Side-chain replacements in a nanobody designed against a Halieaceae HPt domain

The starting design was a 117-residue nanobody (VHH), modelled against a largely helical patch of an HPt domain-containing protein from Halieaceae. All structures and effects described here were computed rather than measured. Residues are numbered sequentially along each chain, not by an antibody scheme.

Target sequence: MILGKFRAEIAGDIAALGELAASGDPEPIRALAHRLKGTCSNAQAMPISNVAKLLQTAMAAGDMSQAPGLINALQLERESLEQYLADKGL

Starting nanobody: QVQLQESGGGLVQAGGSLRLSCAASGSTSSINAMGWYRQAPGKQRELVAVIVRDFIYYADSVKGRFTISRDNAKNTVYLQMDSLRPEDTAVYYCNANRYGYVPQQYWGQGTQVTVSS

Modelled complex:
Amino acid sequence: MILGKFRAEIAGDIAALGELAASGDPEPIRALAHRLKGTCSNAQAMPISNVAKLLQTAMAAGDMSQAPGLINALQLERESLEQYLADKGL
Amino acid sequence: QVQLQESGGGLVQAGGSLRLSCAASGSTSSINAMGWYRQAPGKQRELVAVIVRDFIYYADSVKGRFTISRDNAKNTVYLQMDSLRPEDTAVYYCNANRYGYVPQQYWGQGTQVTVSS
């Protein structure tokens, strides 16, 4: 996966998680978190992958109360990745 | 202000097919998640399918039989329903979600789908 495409995909997935959270249904969020976990694990973006796993687990348990905080954590980890890449000239 | 208009419902025999459409109009610029719910008599409304960006989710009860798709240029979402069963009989509602500081949900008026045995 090309770096630019990867960055766009994870940004899109995290935005989609936020958009899904308004519905109150945990299963679509669990499914997308599973996909994001895999995408990030394959690219060795482990901080994002680890938070995605936490979100997947919480949604599998039906615990919607964790969704806003974990989605925010995903956004913060993505911002950290973007800062790291910017510091590298990428 | 967003208005959702469903079409395509009707009566069909078991094993048949229907295609539902839902057109969104009005202030649609931040509508990103669209989908279908259904409500059978005496049951709670349930999620059928949702599409957001390039992500699609289906309820287990319809996987492999129903297909959701979206035409972003027309702000229209479709539900192709194949291999219909009497258990699919319900009012189908289009749903759209606006992302933002104050998230908003929008619902269509519903379209009846009746599957006869």

CDR2 supplied much of the initial interface. Its F55 lay against target L20, P28, A31, L32 and R35, with V50, V52, Y57 and framework L47 covering neighbouring surface. Binder R53 formed a salt bridge with target E19, while binder D54 paired with target R35 but also sat near the like-charged D13. Binder N32, Y37 and Q105 hydrogen-bonded to target E19, D25 and the A22 backbone, respectively, and binder Y99 rested on target G18 and E19. Each round altered the baseline, meaning the best design up to that point.

Round 1 made the replacement N97→I in CDR3 and gave a large predicted gain. The asparagine had only grazed target E19, A22 and S23, whereas the isoleucine settled against A22 and S23, and binder P103 also came into contact with A22. A branched hydrocarbon probably suits the methyl group of that alanine better than a polar amide, which is costly to bury without a partner. I97 entered the baseline.

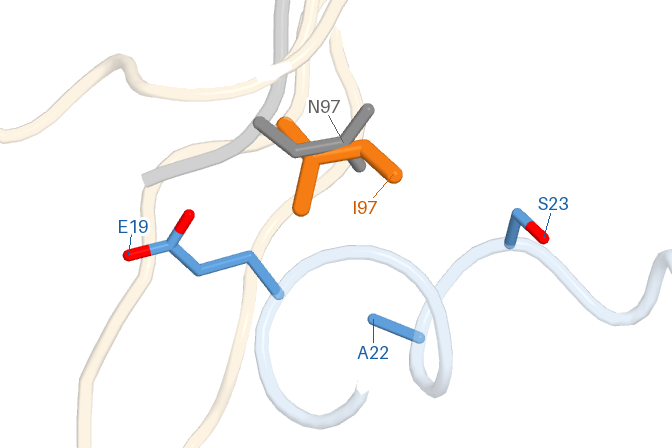
N97→I is shown beside target E19, A22 and S23, with the old side chain in gray, the new one in orange and target residues in blue. In every panel, a dashed line is a polar contact in that particular model; the text follows the consensus of the predictions, so the two can differ.

Round 2 tested Y57→M in CDR2, and the variant was predicted to bind much worse. Methionine reached the same target residues as tyrosine, E27, P28 and A31. Elsewhere, however, binder Y37 lost its packing against target D25, V50 lost target L20, and Q105 lost its hydrogen bond to the target A22 backbone. The rigid ring may have steadied the wider interface in a way that a flexible chain could not. Y57 was retained.

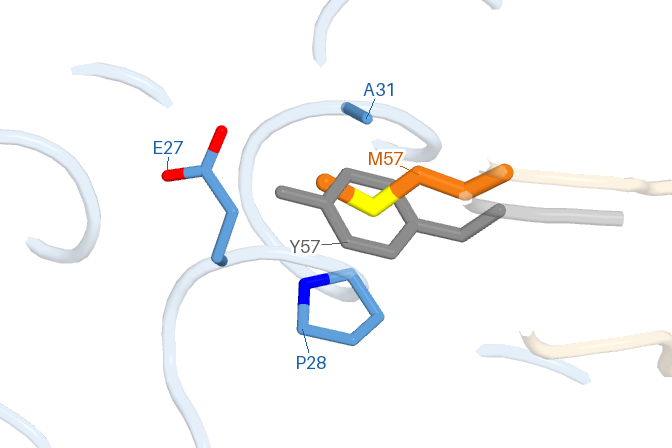
Y57→M is shown with target E27, P28 and A31.

In round 3, A33→T in CDR1 was combined with V52→A and D54→T in CDR2, for a predicted gain. Binder position 33, previously without a stable contact, now hydrogen-bonded to target E19, while neighbouring N32 gave up its bond and packing there. The smaller A52 kept target L20 but no longer reached A16 or E19. T54 only brushed target D13 and R35, so both the repulsion and the salt bridge of the aspartate were gone. The round could not apportion the gain among these replacements, and all three were carried forward.

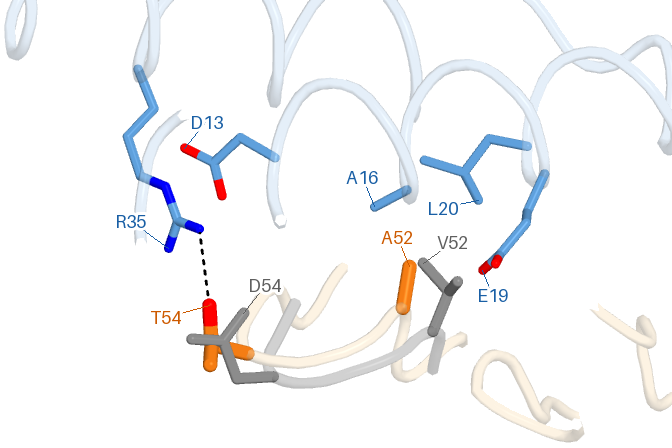
V52→A and D54→T are shown with target D13, A16, E19, L20 and R35.

Round 4 applied T33→A, reversing one of those replacements, and a large predicted loss followed. Alanine lacks the hydroxyl that had bonded to target E19, and the nanobody could no longer be placed reliably on the target. T33 thus appeared necessary alongside A52 and T54, although earlier designs had docked with alanine here. It stayed in the baseline.

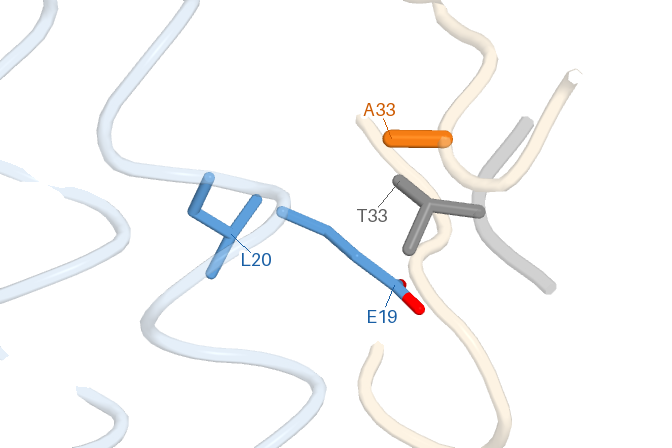
T33→A is shown with target E19 and L20.

Round 5 introduced V102→P in CDR3, which left predicted binding essentially unchanged. Neither side chain made a lasting contact with the target, and the loop seemed to tolerate the backbone restriction that proline imposes. The baseline kept V102.

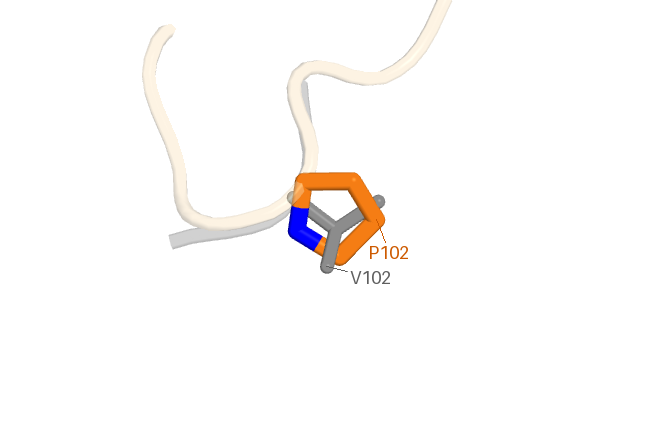
V102→P is shown, with no target residue near enough to be drawn.

Round 6 combined V50→A, R53→K and F55→W, all in CDR2, and produced a large predicted loss. The nanobody adopted a different pose, in which W55 lay against target A73, L76 and E77 and hydrogen-bonded to E77. A50 and K53 had no stable contacts, so the valine's packing on target L20 and P28 and the arginine's salt bridge to E19 were both missing. Each replacement preserved the broad chemical class while altering size or shape, but none could be blamed individually. The set was discarded.

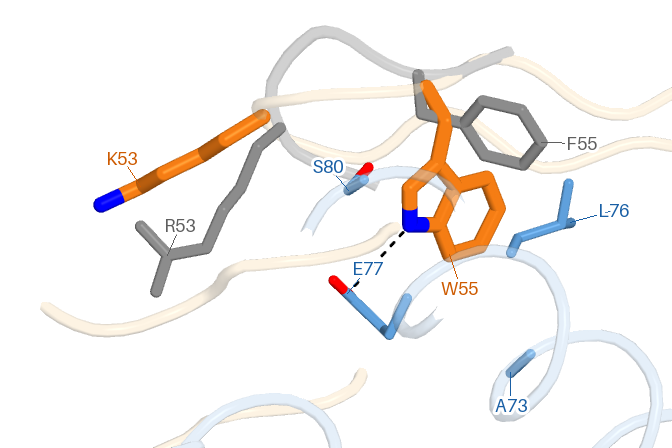
F55→W and R53→K are shown with target A73, L76, E77 and S80, with the old binder laid onto the new pose.

With R98→K in CDR3, round 7 brought no appreciable change in predicted binding. Both residues are positively charged and neither engaged the target steadily, so there was apparently little at stake in the exchange. R98 remained.

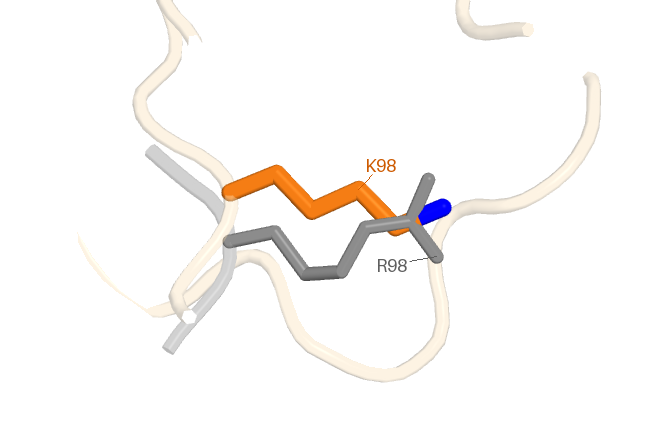
R98→K is shown, with no target residue within drawing range.

The replacement in round 8 was V50→E in CDR2, and the design was predicted to bind far worse. Valine had covered the nonpolar target residues L20 and P28. The glutamate appeared in a different pose, hydrogen-bonding to target N72 and the A73 backbone and lying against A73 and L76. Burying a carboxylate at the original site would probably have been costly, and the new bonds did not compensate for leaving it. V50 was kept.

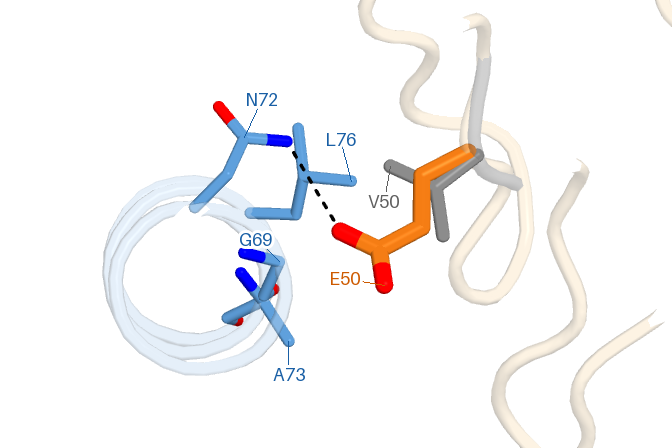
V50→E is shown with target G69, N72, A73 and L76, with the old binder laid onto the new pose.

Round 9 tested T33→G in CDR1 and gave a large predicted loss. As with alanine, no dependable model of the complex emerged. Glycine also adds backbone flexibility, but the shared defect was the removal of the threonine's hydroxyl and branching, which supported a role for its hydrogen bond to target E19. The baseline was unchanged.

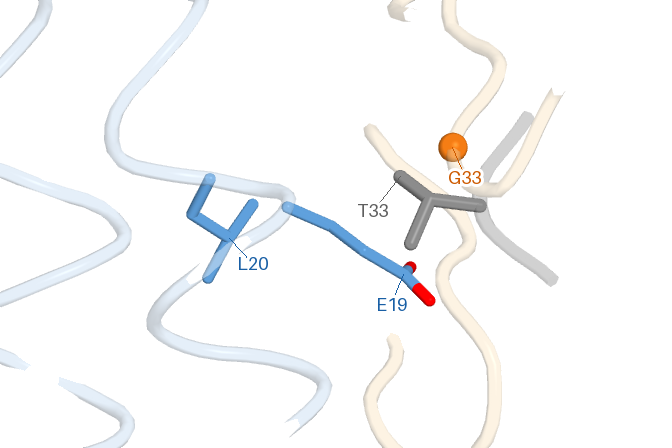
T33→G is shown with target E19 and L20.

Round 10 made N32→H in CDR1, F55→D in CDR2 and Y99→H in CDR3, and predicted binding fell sharply. The pose shifted again, with H32 against target L76, H99 against target A73, L76 and E77 and hydrogen-bonded to E77, and D55 near the like-charged target E79. Exchanging the phenyl ring for a small acid plausibly removed the main nonpolar anchor, though the histidines, at positions that had touched target E19, may have contributed. None was adopted.

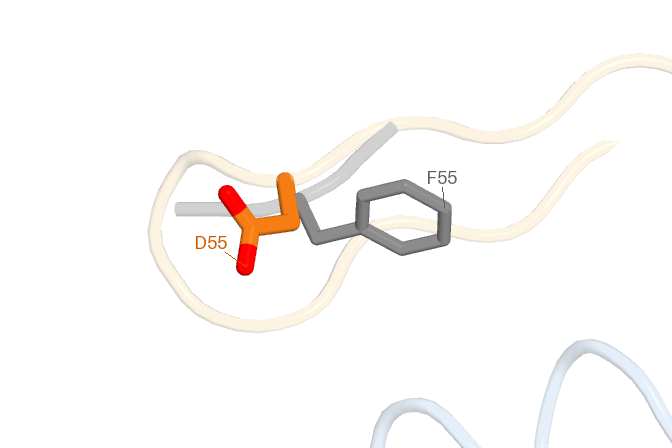
F55→D is shown with the old binder laid onto the new pose and no target residue close enough to be drawn.

Round 11 examined R53→G in CDR2, which resulted in a large predicted loss. The arginine had stretched across target G12, A15 and A16 and formed a salt bridge with E19, while glycine made no lasting contact. The long side chain probably served both to cover these small helix residues and to deliver a complementary charge, although this replacement could not separate the two roles. R53 was retained.

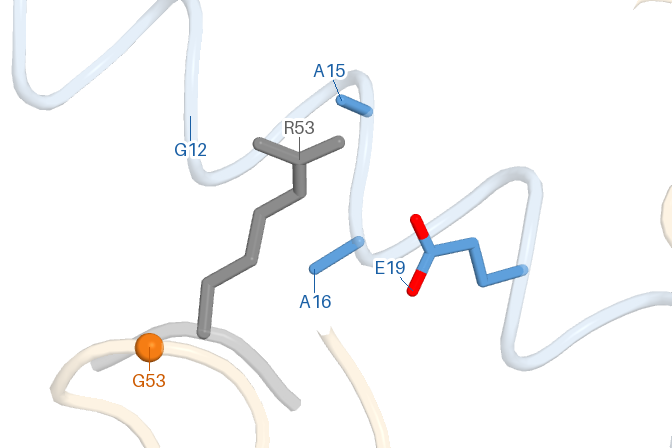
R53→G is shown with target G12, A15, A16 and E19.

In round 12, F55→Y and Y57→W in CDR2 were joined by P103→L in CDR3, and the variant was predicted to bind much worse. Its placement was too uncertain for new contacts to be read. Both aromatic residues had grown where they shared target P28 and A31, so crowding was one possible cause, and loss of the proline beside target A22 was another. All three were dropped.

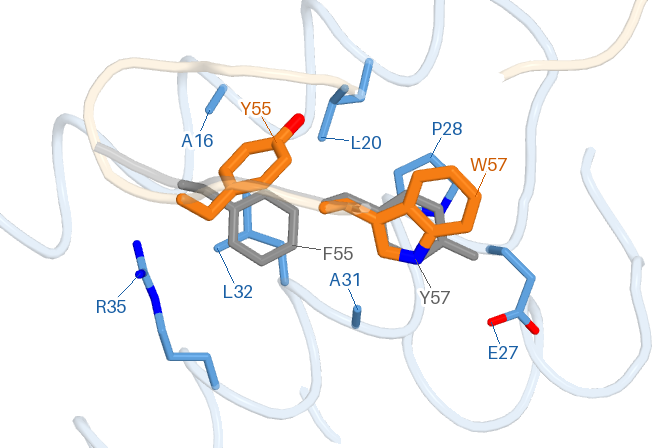
F55→Y and Y57→W are shown with target A16, L20, E27, P28, A31, L32 and R35, with the variant laid onto the earlier design's pose.

Round 13 tested Y99→S in CDR3 and yielded a predicted gain. Tyrosine had simply leaned on target E19, whereas serine formed a hydrogen bond with it. The short side chain probably placed its hydroxyl where the carboxylate could accept a bond, adding to the polar partners already supplied by binder T33 and R53. S99 joined the baseline.

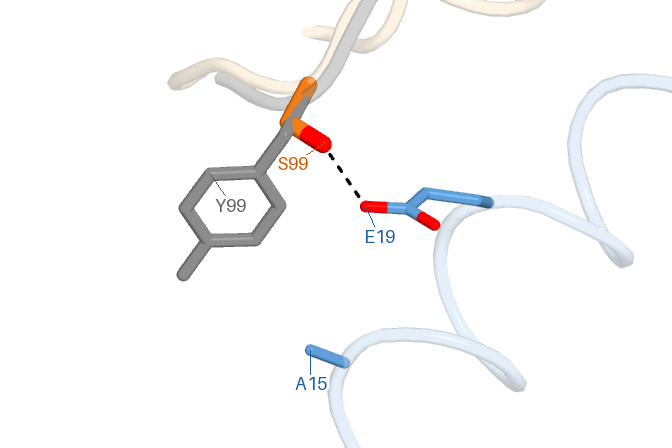
Y99→S is shown with target A15 and E19.

Round 14 combined Y57→I in CDR2 with I97→V and S99→R in CDR3, and the outcome was a large predicted loss. No reliable complex was obtained. The variant removed the ring over target E27, P28 and A31, shortened the side chain then resting on target E19 and A22, and substituted a much longer residue for the serine bonded to E19. Whatever attraction the arginine offered to that glutamate did not rescue the combination, and the baseline stood.

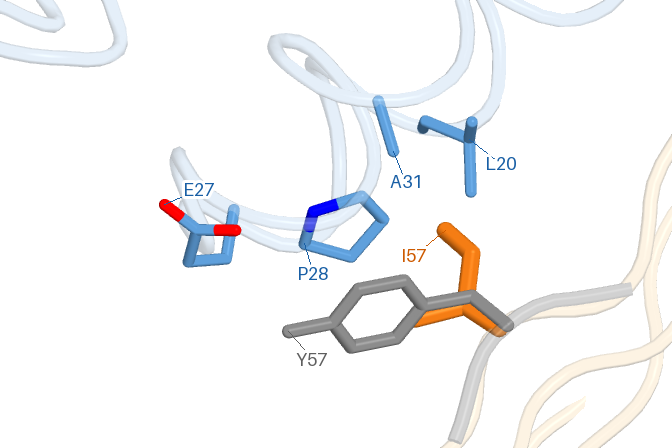
Y57→I is shown with target L20, E27, P28 and A31, with the variant laid onto the earlier design's pose.

For round 15, N32→S in CDR1 accompanied R53→M and F55→M in CDR2, and the nanobody was predicted to bind far worse. Its position on the target was unresolved. Methionine could supply neither the charge with which R53 met target E19 nor the flat face that F55 presented around target L20 and L32. These seemed likelier causes than the change at N32, which had only skimmed E19, but the effects were not separated. The replacements were not kept.

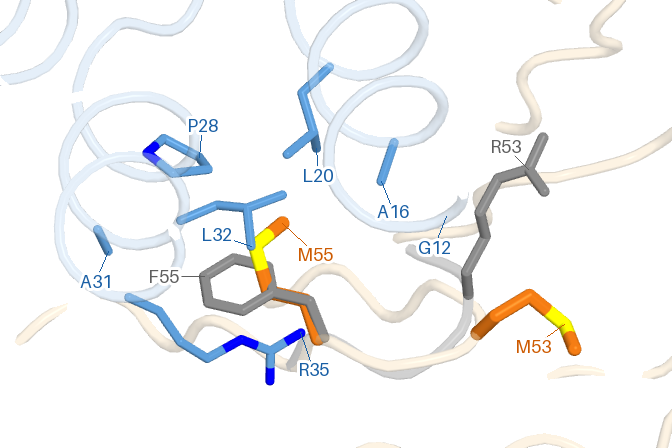
F55→M and R53→M are shown with target G12, A16, L20, P28, A31, L32 and R35, with the variant laid onto the earlier design's pose.

Round 16 made F55→W in CDR2 with S99→G and P103→R in CDR3, giving a large predicted loss. The docking was again uncertain. Tryptophan may have been too bulky for the phenylalanine's site, glycine lacked the hydroxyl that bonded to target E19, and arginine replaced a proline lying loosely near target G18 and A22. The cause could not be narrowed further, and the baseline was left as it was.

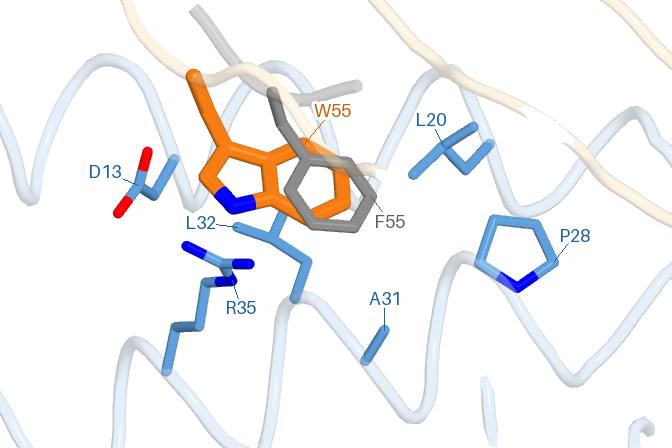
F55→W is shown with target D13, L20, P28, A31, L32 and R35.

The best design overall was that of round 13, carrying A33→T, V52→A, D54→T, N97→I and Y99→S. It was predicted to bind much better than the start, and its interface was modelled with confidence. In this model, binder T54 also hydrogen-bonded to target R35.

Final nanobody: QVQLQESGGGLVQAGGSLRLSCAASGSTSSINTMGWYRQAPGKQRELVAVIARTFIYYADSVKGRFTISRDNAKNTVYLQMDSLRPEDTAVYYCNAIRSGYVPQQYWGQGTQVTVSS

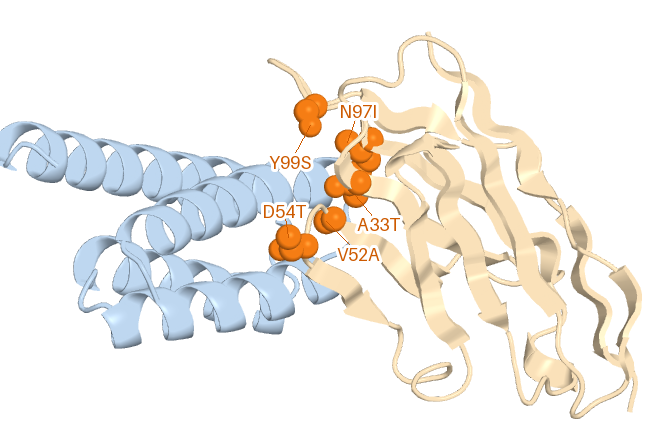
The whole final complex is shown with the target in pale blue, the binder in pale orange and the side chains that differ from the start as orange spheres.

The predictions favored a binder that surrounded target E19 with polar partners: short hydroxyl side chains at 33 and 99, and arginine at 53, which also covered target G12, A15 and A16. They favored nonpolar cover for target L20, P28, A31 and L32, shared among binder V50, F55 and Y57, and a branched hydrophobic residue at 97 against target A22. Alanine at 52 and threonine at 54 fitted this arrangement, although neither was tested alone. Binder Y37 and Q105 added hydrogen bonds to target D25 and the A22 backbone, while the single replacements tried at 98 and 102 mattered little.

The changes to avoid, on these predictions, were an acid at 50, methionine in place of the ring at 57, and stripping back the side chains of T33 or R53. Every variant that replaced F55 also showed a large predicted loss, always with other replacements present, so keeping phenylalanine there was the better-supported choice.